# Designing an antibody Fv against the copper chaperone CopZ

The target, CopZ from Bacillus: MNRTTMTVPEMTCDHCEESIKNALLSLDGVAGVSIALQGKTVEVDYNPEQTSESLIKEAIENEGYGIA

The starting Fv: VH: QVQLQESGPGLVAPSQSLSITCTVSGFSLTSRSVNWVRQPPGKGLEWLGMIYVSGRTNYNSALKSRLSISKDNSKSQVFLKMNSLHTDDTARYYCARQEGPGGLYWGQGTTVTVSS VL: DIVLTQSPASLSASVGETVTITCRASGNVNKKLAWYQQKQGKSPQLLVYYASYLADGVPSRFSGSGSGTQYSLKINSLQPDDFGSYYCQHNFLAPLTFGGGTKLEIK

Co-folded model of the target and the binder:
């Protein structure tokens, strides 16, 4: 299991958190997602044999957000 | 208030290139991705492609060889270019902001007619 | 590419009726499904995002539901202003394809 942490500056609402969590948890190989709204961070635990940091970033970007 | 406004050539000859500019206001291109969609007269919506906040792009696979999407964050502009136009490319062209939870917020669109 | 199949392609209904439009995906889109309304000569407008959340200003007589590959839009108590075309779109994985549309006409 690998862990990556990303800053998503525009993540400011309850629907934003739920949407990002659901997007990431629906990827094969994502084991956990932790979101800190105060710091605007998304922490992802994932299996590097099934997914990648690149695919995780793309899933967040597909919601329309930038990653710092 | 969020606005997207498309500006295009109106009438273009076949085999030429199409260039459309989307000027955005009320949000930053450093915070939201932008999509391009077209609608031929009397037909449905066709997704053309998008540019992410990072500048990365994705395109409709059937049109990818003819499409280029770029942007200038400082000018709040997104650009669509399509080469080798056919009469089938006659459509209303929209730019649309990707909403955070999903979905699109649309510009007014601009009509492009490809005619010899 | 994920293909969205909308049904019906067209629908006639009376004011006050309830209608349901369906959208079937060729693969799981994990609720990344939006609905748009387009009135004649106008841009599409977002009605529903993430399968079931109403966009701001959309009347509560609209509702979306579904998961996996099966989604629907329900319009209770049809009003004259509801006529036009309706499209589903997924935003799960590019290309972000649209359904073929449903034209809703007054009887």
């Amino acid at each position: 299991m690998n862990r990556t942490t990303m800053t998503v500056p525009e993540m400011t609402c309850d629907h934003c958190e739920e949407s990002i969590k659901n997007a990431l948890l629906s990827l094969d190989g994502v084991a956990g997602v932790s979101i800190a709204l105060q710091g605007k961070t998304v922490e992802v635990d994932y299996n590097p044999e099934q997914t990648s940091e690149s695919l995780i970033k793309e899933a967040i970007e597909n919601e329309g957000y930038g990653i710092a | 208030q969020v606005q997207l406004q498309e500006s295009g050539p109106g009438l273009v000859a076949p085999s030429q290139s199409l260039s459309i500019t989307c000027t955005v206001s009320g949000f930053s291109l450093t915070s939201r991705s932008v999509n391009w969609v077209r609608q031929p007269p009397g037909k449905g919506l066709e997704w053309l492609g998008m540019i992410y906040v990072s500048g990365r792009t994705n395109y409709n696979s059937a049109l990818k060889s003819r499409l280029s999407i770029s942007k200038d964050n400082s000018k709040s502009q997104v650009f669509l270019k399509m080469n080798s136009l056919h009469t089938d490319d006659t459509a209303r062209y929209y730019c649309a902001r990707q909403e955070g939870p999903g979905g699109l917020y649309w510009g007014q669109g601009t009509t492009v007619t490809v005619s010899s | 590419d994920i293909v969205l199949t909308q049904s019906p392609a067209s629908l006639s209904a009376s004011v006050g009726e309830t209608v349901t439009i369906t959208c079937r995906a060729s693969g799981n889109v994990n609720k990344k499904l939006a609905w748009y309304q387009q009135k004649q000569g106008k841009s599409p407008q977002l009605l529903v995002y993430y399968a079931s959340y109403l966009a701001d200003g959309v009347p509560s007589r609209f509702s979306g539901s579904g998961s996996g590959t099966q989604y629907s839009l329900k319009i209770n108590s049809l009003q004259p202003d509801d006529f036009g075309s309706y499209y589903c779109q997924h935003n799960f994985l590019a290309p972000l394809t649209f359904g073929g549309g449903t034209k809703l006409e007054i009887k």

The site spans two helical stretches of CopZ, H15 to S26 and S54 to E63, along with loop residues E10, L27 and G64 to I67. It is rich in glutamates. Binder residues are marked VH or VL and numbered sequentially along each chain; unmarked residues belong to CopZ.

Every structure here is a computed model, and every binding outcome is a prediction rather than a measurement. Each candidate is made from and compared with the reference, the best design so far. The first reference is the starting Fv, which has no reliably modelled position on CopZ.

## Candidate 1

With VH V53Q, VH R56N, VH P101L and VL L93N, is predicted binding better, worse or the same?

Result: Worse. These mutations lie in CDR-H2, CDR-H3 and CDR-L3. Neither design settles into a dependable pose, so contacts cannot explain the decline, and the reference stays.

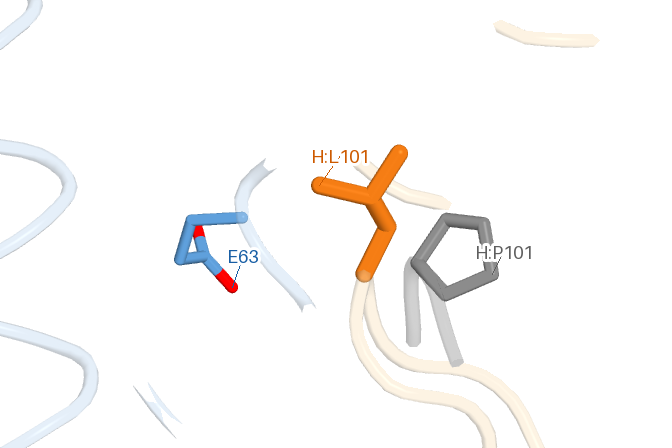
VH P101L near CopZ E63, with the old binder laid onto the new pose; in close-ups the old side chain is gray, the new one orange and target residues blue. Throughout, dashed lines are the polar contacts of just the one model drawn; the text follows the consensus of the predictions, so the two can differ.

## Candidate 2

Say we engineer in VH Y52L, VH Q98L, VH G100S and VL N30D. Do we expect a gain, a loss or no real change in binding?

Result: A predicted loss. The mutations remove an aromatic ring from CDR-H2, alter CDR-H3 and add a negative charge to CDR-L1. With the placement still uncertain, none can be singled out, and none is kept.

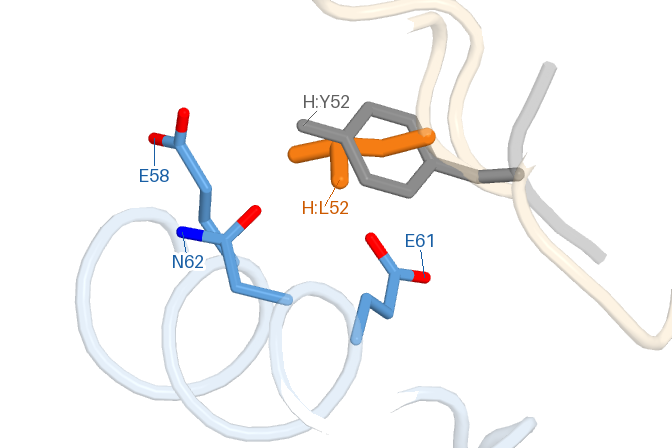
VH Y52L with CopZ E58, E61 and N62.

## Candidate 3

In which direction do VH V53T and VL K32L push predicted binding?

Result: Sharply upward, and a well-defined pose appears. In CDR-H2, VH T53 rests against E61 and hydrogen-bonds to it through both backbone and side chain. Threonine keeps valine's branched shape while adding a hydroxyl suited to a carboxylate. In CDR-L1, VL L32 packs against A23 and E63, suggesting that this spot favors a nonpolar side chain despite the nearby acid. The mutations share the credit, and this candidate becomes the reference.

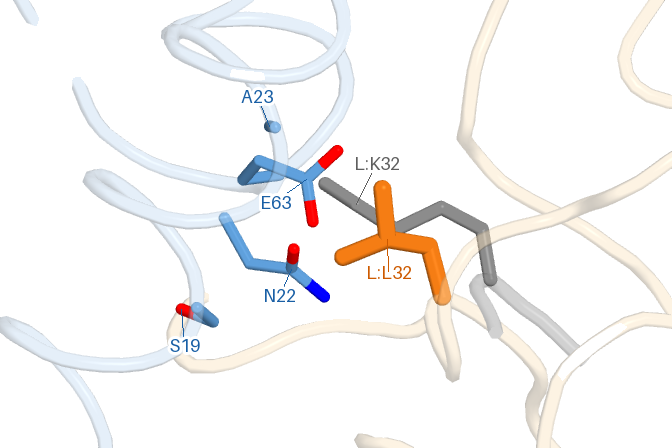
VL K32L with CopZ S19, N22, A23 and E63.

## Candidate 4

Is the combination of VH S33H, VH T53S, VH G102R and VL N91T predicted to gain affinity?

Result: No, predicted affinity falls steeply, and the pose becomes unreliable. In the reference, VH S33 grazes E61, VH T53 bonds to it, VH G102 makes a backbone-to-backbone hydrogen bond with E63, and VL N91 bonds to E63 and the N62 backbone. Arginine may crowd the close approach that glycine allows, but any of the four could contribute. The reference stands.

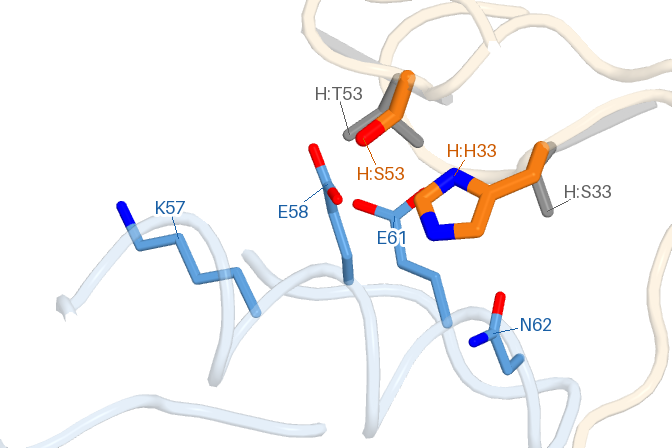
VH S33H and VH T53S with CopZ K57, E58, E61 and N62, the variant laid onto the earlier design's pose.

## Candidate 5

Is a candidate with VH G100K, VL V29I, VL Y50F and VL Y53D modelled to bind better, worse or the same?

Result: Better. In CDR-H3, VH G100 had a backbone bond to G64; lysine packs against E10, G64 and Y65, bonds to the E10 backbone and forms a salt bridge with that glutamate. In CDR-L2, VL F50 gives up the tyrosine's hydrogen bond to N22 but extends its packing over E18, S19 and N22 to H15. VL D53 trades a bond to E18 for one to H15, a plausible partner for a carboxylate. VL I29 makes no lasting contact.

Elsewhere, VH R56 gains a salt bridge to E61 while VH T53 loses its bonds there. All four mutations enter the reference.

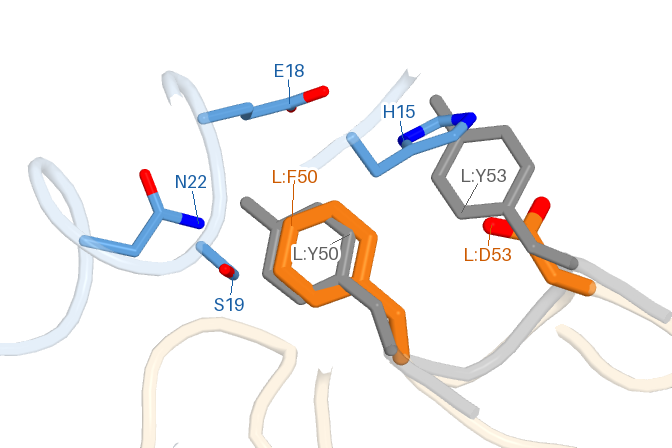
VL Y50F and VL Y53D with CopZ H15, E18, S19 and N22.

## Candidate 6

Suppose we introduce VH T53Y, VH N58Y, VL N30H and VL F50H. Gain, loss or no real change in predicted binding?

Result: A large loss. VH Y53 bonds to E61 and the I67 backbone, but VH Y58 forfeits the asparagine's bond to E58. VL H30 loses the hydrogen bonds to N22 and S26, merely leaning on S26, and VL H50 packs only against S19. The thinner VL contact with this helix probably outweighs the new bonds. Nothing carries forward.

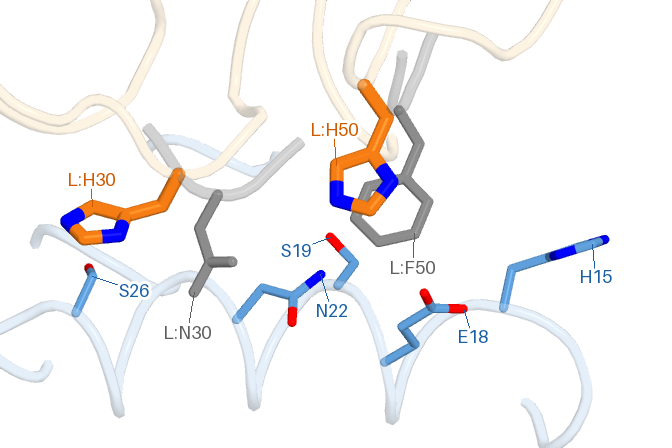
VL F50H and VL N30H with CopZ H15, E18, S19, N22 and S26.

## Candidate 7

Which way do VH Q98A, VH G103K, VH L104I and VL F92L move computed binding?

Result: Upward, though the mutated residues' contacts do not show why. VH A98 still packs against G64 but lacks glutamine's bond to the N62 backbone. In CDR-L3, VL L92 only brushes the target, whereas phenylalanine packed against S26 and L27 and bonded to N62. VH K103 and VH I104 have no persistent contacts.

The benefit may be indirect: VH R32 now packs against G66, VH Y52 against E58, and VH T53 regains its backbone bond to E61, although the salt bridges from VH R56 to E61 and VH K100 to E10 disappear. This candidate becomes the reference.

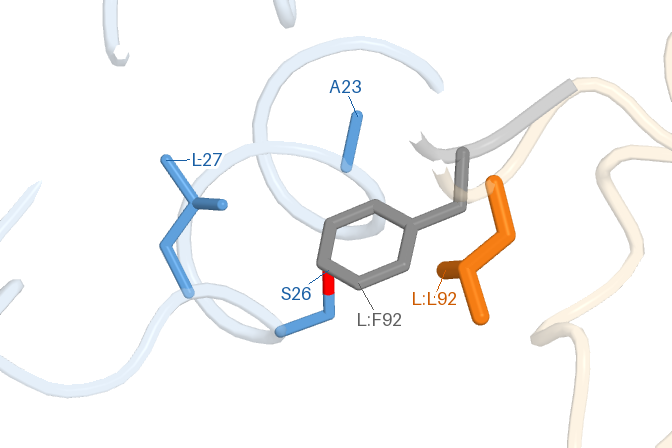
VL F92L with CopZ A23, S26 and L27.

## Candidate 8

Do VH S31I, VH R32T, VH K100R and VL N91K together raise predicted affinity?

Result: No, it is about unchanged. In CDR-H1, VH I31 gains a backbone bond with I67, while VH T32 loses arginine's salt bridge to E10. VH R100 packs against E10 as lysine did. VL K91 loses the bonds to N62 and E63, but VH P101 gains packing against E63 and G64. Gains and losses appear to cancel, and the reference stays.

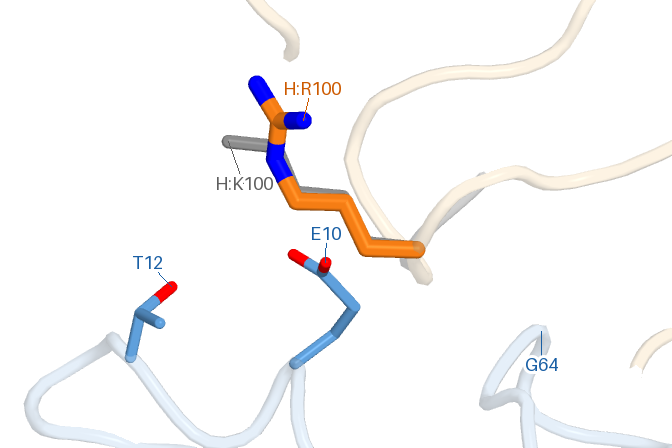
VH K100R with CopZ E10, T12 and G64.

## Candidate 9

Should we expect better, worse or the same binding from VH S31T, VH Y52N, VH P101K and VL N91S?

Result: Much worse, by prediction. VH Y52 lies across E58, E61 and N62 and hydrogen-bonds to N62; the smaller asparagine offers only a bond to E58. VH K101 packs against C13 in place of proline's Y65, VL S91 bonds to E63 but no longer to N62, and VH T31 remains peripheral. Losing the broad ring is a plausible cause, though not an isolated one. The candidate is dropped.

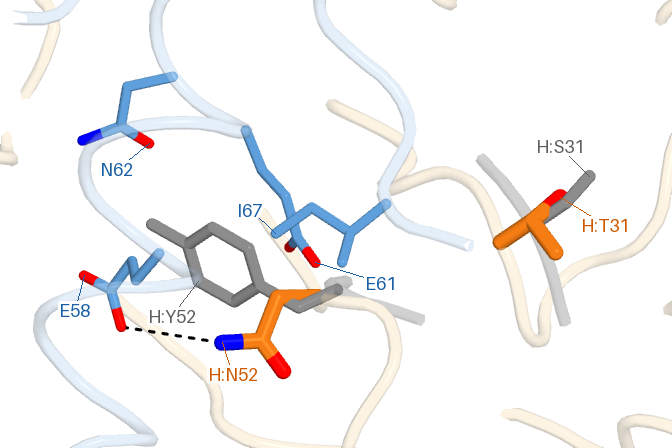
VH Y52N and VH S31T with CopZ E58, E61, N62 and I67.

## Candidate 10

Say we make VH Y52V and VL L92I. Is a gain, a loss or no real change predicted?

Result: A heavy loss, leaving no trustworthy pose. VL L92 contributes only glancing contacts and isoleucine is a close relative, so suspicion falls mainly on VH V52, which has neither tyrosine's reach nor its hydroxyl. The reference is unchanged.

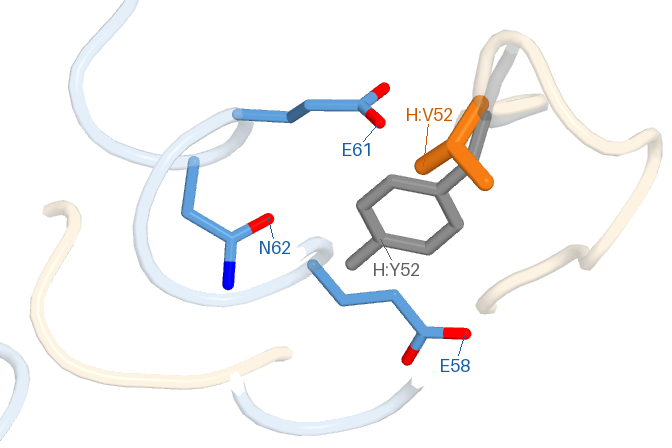
VH Y52V with CopZ E58, E61 and N62, the variant laid onto the earlier design's pose.

## Candidate 11

In which direction do VH S33N, VH M50N, VH E99T and VL F50M shift modelled binding?

Result: Downward. VH N33 adds a bond to the E61 backbone, while VH positions 50 and 99 remain marginal contacts. VL M50 keeps E18 and S19 but loses H15, perhaps because a flexible chain covers the helix less well than a flat ring. VL L96 also stops packing against N62. The mutations are set aside.

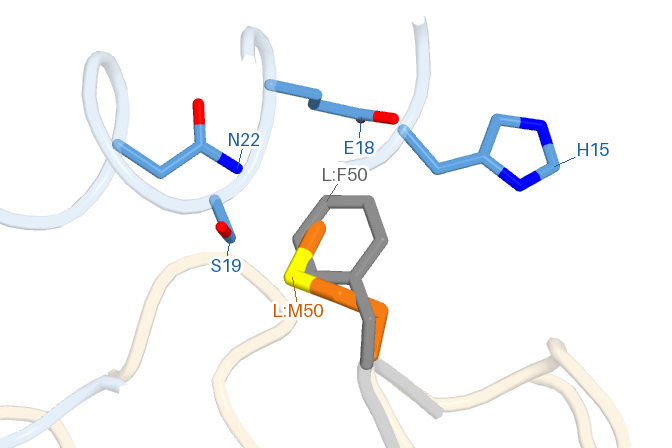
VL F50M with CopZ H15, E18, S19 and N22.

## Candidate 12

Are VH Y52W, VL L32A, VL N91Y and VL L93N expected to improve affinity as a set?

Result: No, predicted affinity drops greatly, and the model cannot place the Fv with confidence. Alanine is probably too short to replace VL L32 against S19, N22, A23 and E63. Larger rings may also fit poorly where VH Y52 and VL N91 bond to N62, whereas VL L93 has little contact to lose. The reference holds.

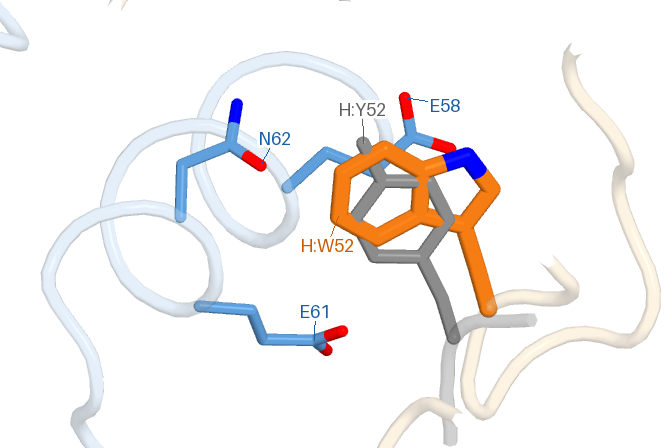
VH Y52W with CopZ E58, E61 and N62.

## Candidate 13

Does the pair VH S33H and VH A98V make predicted binding better, worse or the same?

Result: Worse. VH H33 packs against E61, which serine only grazed, and VH V98 meets G64 as alanine did. However, VL L96 loses its contact with N62. The added bulk may nudge the Fv out of register, though the evidence is thin. Neither mutation is kept.

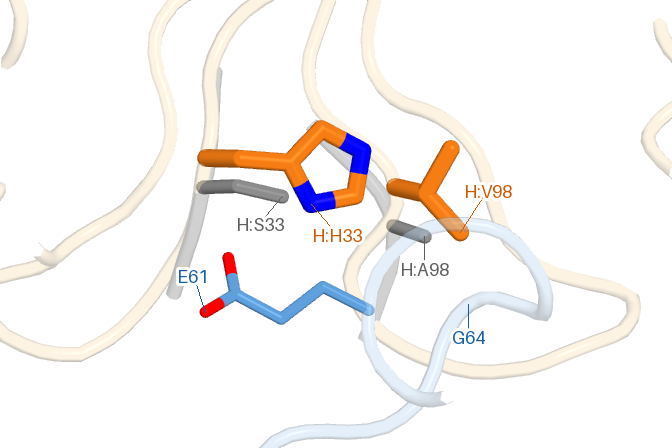
VH S33H and VH A98V with CopZ E61 and G64.

## Candidate 14

If we build in VL F50W and VL N91G, does the model give a gain, a loss or no real change in binding?

Result: A large predicted loss, with a shifted pose. VL W50 keeps H15 and S19 but loses E18, and VL G91 has no steady contact. VL N30 also lets go of N22, and VL K31 loses its salt bridge to E18. An oversized ring, the missing asparagine bonds or both may displace VL. The reference stays.

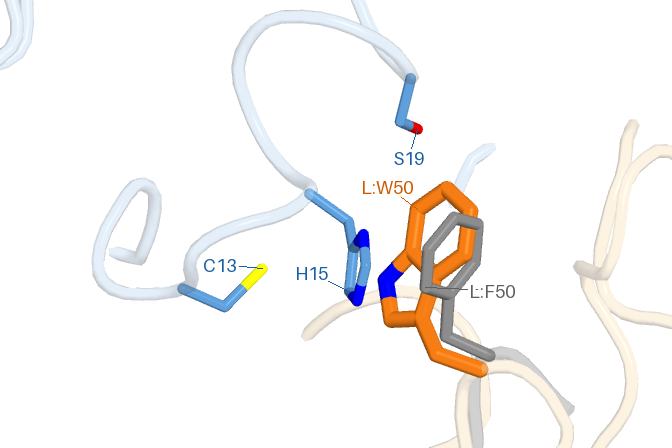
VL F50W with CopZ C13, H15 and S19, the old binder laid onto the new pose.

## Candidate 15

Where do VH Y52K and VL D53Y push predicted binding?

Result: Far downward, which the contacts only partly explain. VH K52 still packs against E58 and E61 and bonds to N62, adding a bond to the E58 backbone. VL Y53 touches H15 without aspartate's hydrogen bond, though VL Y49 gains one there. Similar contacts may not make up for a rigid ring at VH position 52. The candidate is discarded.

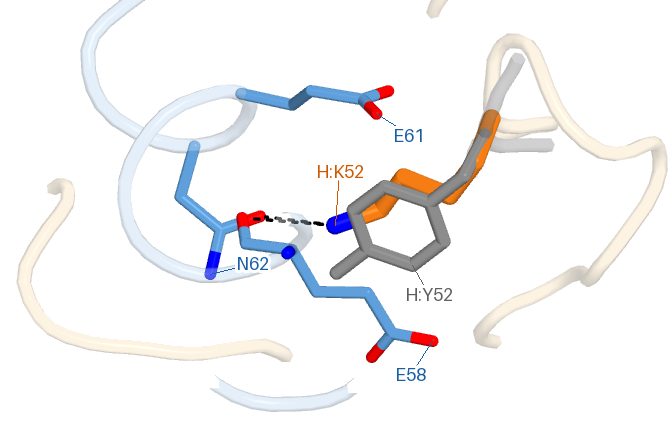
VH Y52K with CopZ E58, E61 and N62.

## Candidate 16

Is VL L32S with VL L92F a predicted gain-of-affinity combination?

Result: No, computed affinity is far lower. VL S32 only skims E63, giving up leucine's packing. VL F92 reaches N22, A23 and S26, but VL N91 loses its bond to E63 and VL L96 its contact with N62. Earlier references tolerated phenylalanine at VL position 92, so the small, polar serine is the likelier cause. The reference remains.

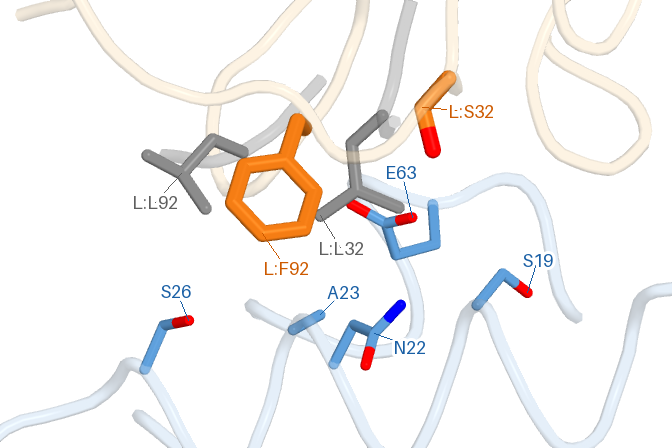
VL L92F and VL L32S with CopZ S19, N22, A23, S26 and E63.

## Candidate 17

With VH S33A, VH Y52I, VH E99D and VL D53R, is the binding prediction better, worse or the same?

Result: Far worse, with no dependable pose. VH S33 and VH E99 touch the target only lightly in the reference. The likelier problems are the missing ring and hydroxyl at VH position 52 and the charge reversal facing H15, which cannot be separated here. None of the mutations carries forward.

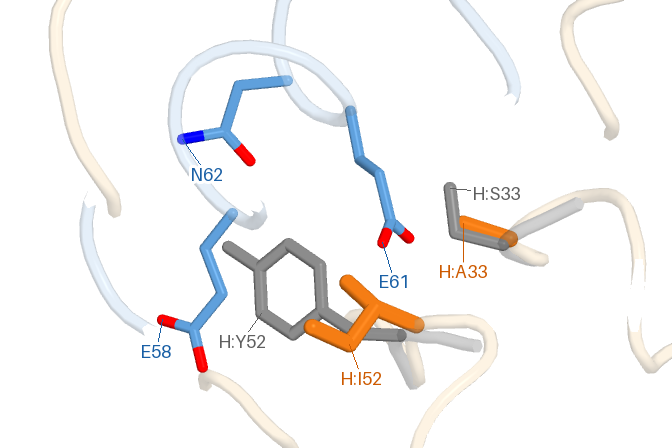
VH Y52I and VH S33A with CopZ E58, E61 and N62, the variant laid onto the earlier design's pose.

## Candidate 18

Say we combine VH P101S, VL L32S, VL D53Y and VL L92F. Gain, loss or no real change in expected binding?

Result: A large predicted loss. VL S32 again barely reaches E63, and VL F92 packs only against S26. VL Y53 loses the hydrogen bond to H15, and VH S101 loosens proline's contact with Y65. The salt bridge from VL K31 to E18 also goes. New contacts from VH R32 to G64 and VH K100 to Y65 apparently cannot compensate, and the reference stays.

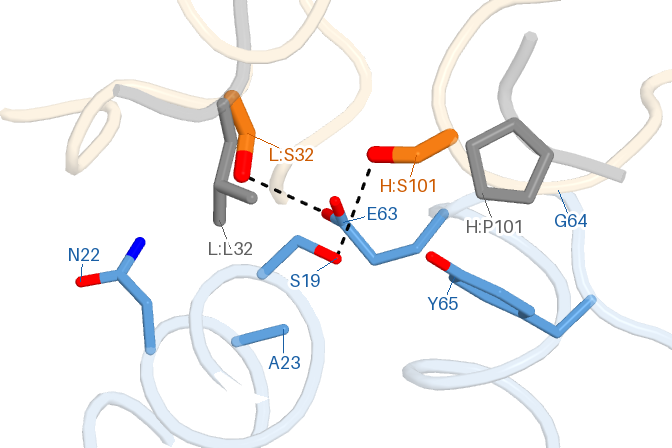
VL L32S and VH P101S with CopZ S19, N22, A23, E63, G64 and Y65.

## What CopZ wants from a binder

The best design is candidate 7, which has a confidently modelled interface and is predicted to bind far better than the start. It carries VH V53T, Q98A, G100K, G103K and L104I, with VL V29I, K32L, Y50F, Y53D and F92L.

Its sequence: VH: QVQLQESGPGLVAPSQSLSITCTVSGFSLTSRSVNWVRQPPGKGLEWLGMIYTSGRTNYNSALKSRLSISKDNSKSQVFLKMNSLHTDDTARYYCARAEKPGKIYWGQGTTVTVSS VL: DIVLTQSPASLSASVGETVTITCRASGNINKLLAWYQQKQGKSPQLLVYFASDLADGVPSRFSGSGSGTQYSLKINSLQPDDFGSYYCQHNLLAPLTFGGGTKLEIK

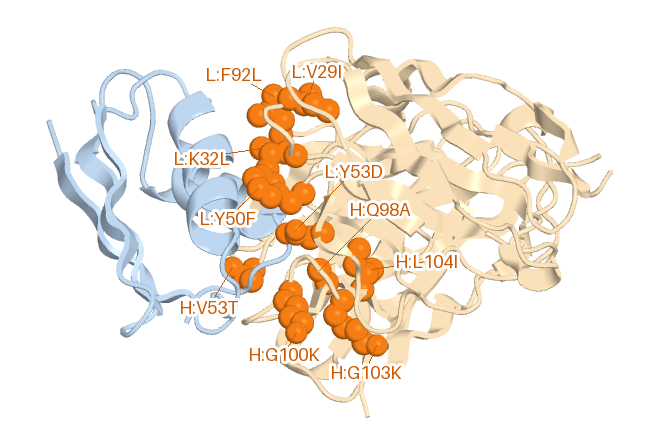
The final complex, with CopZ pale blue, the Fv pale orange and side chains that differ from the start as orange spheres.

Because mutations always come in groups, preferences at single positions are inferences. Along the helix bearing E58, E61 and N62, the predictions favor tyrosine at VH 52 for broad packing and a hydrogen bond, threonine at VH 53 to bond with E61, and arginine at VH 56 to pair with E58. VL L96 packs against N62, and VL N91 bonds to N62 and E63, although a candidate with lysine there breaks even.

Along the other helix, they favor nonpolar leucine at VL 32, phenylalanine at VL 50 across H15, E18 and S19, and aspartate at VL 53 facing H15. VL N30 holds N22, while VL K31 pairs with E18. At the loops, they favor the long, basic VH R32 and VH K100 beside E10, a small VH A98 against G64, and VH P101 against Y65.

The predictions argue against replacing VH Y52, shrinking VL L32, exchanging VL F50 for histidine, methionine or tryptophan, and giving up VL D53. They also discourage adding positive charge indiscriminately: on this acidic surface, the favored design pairs charges at particular spots and relies on close-fitting side chains between them.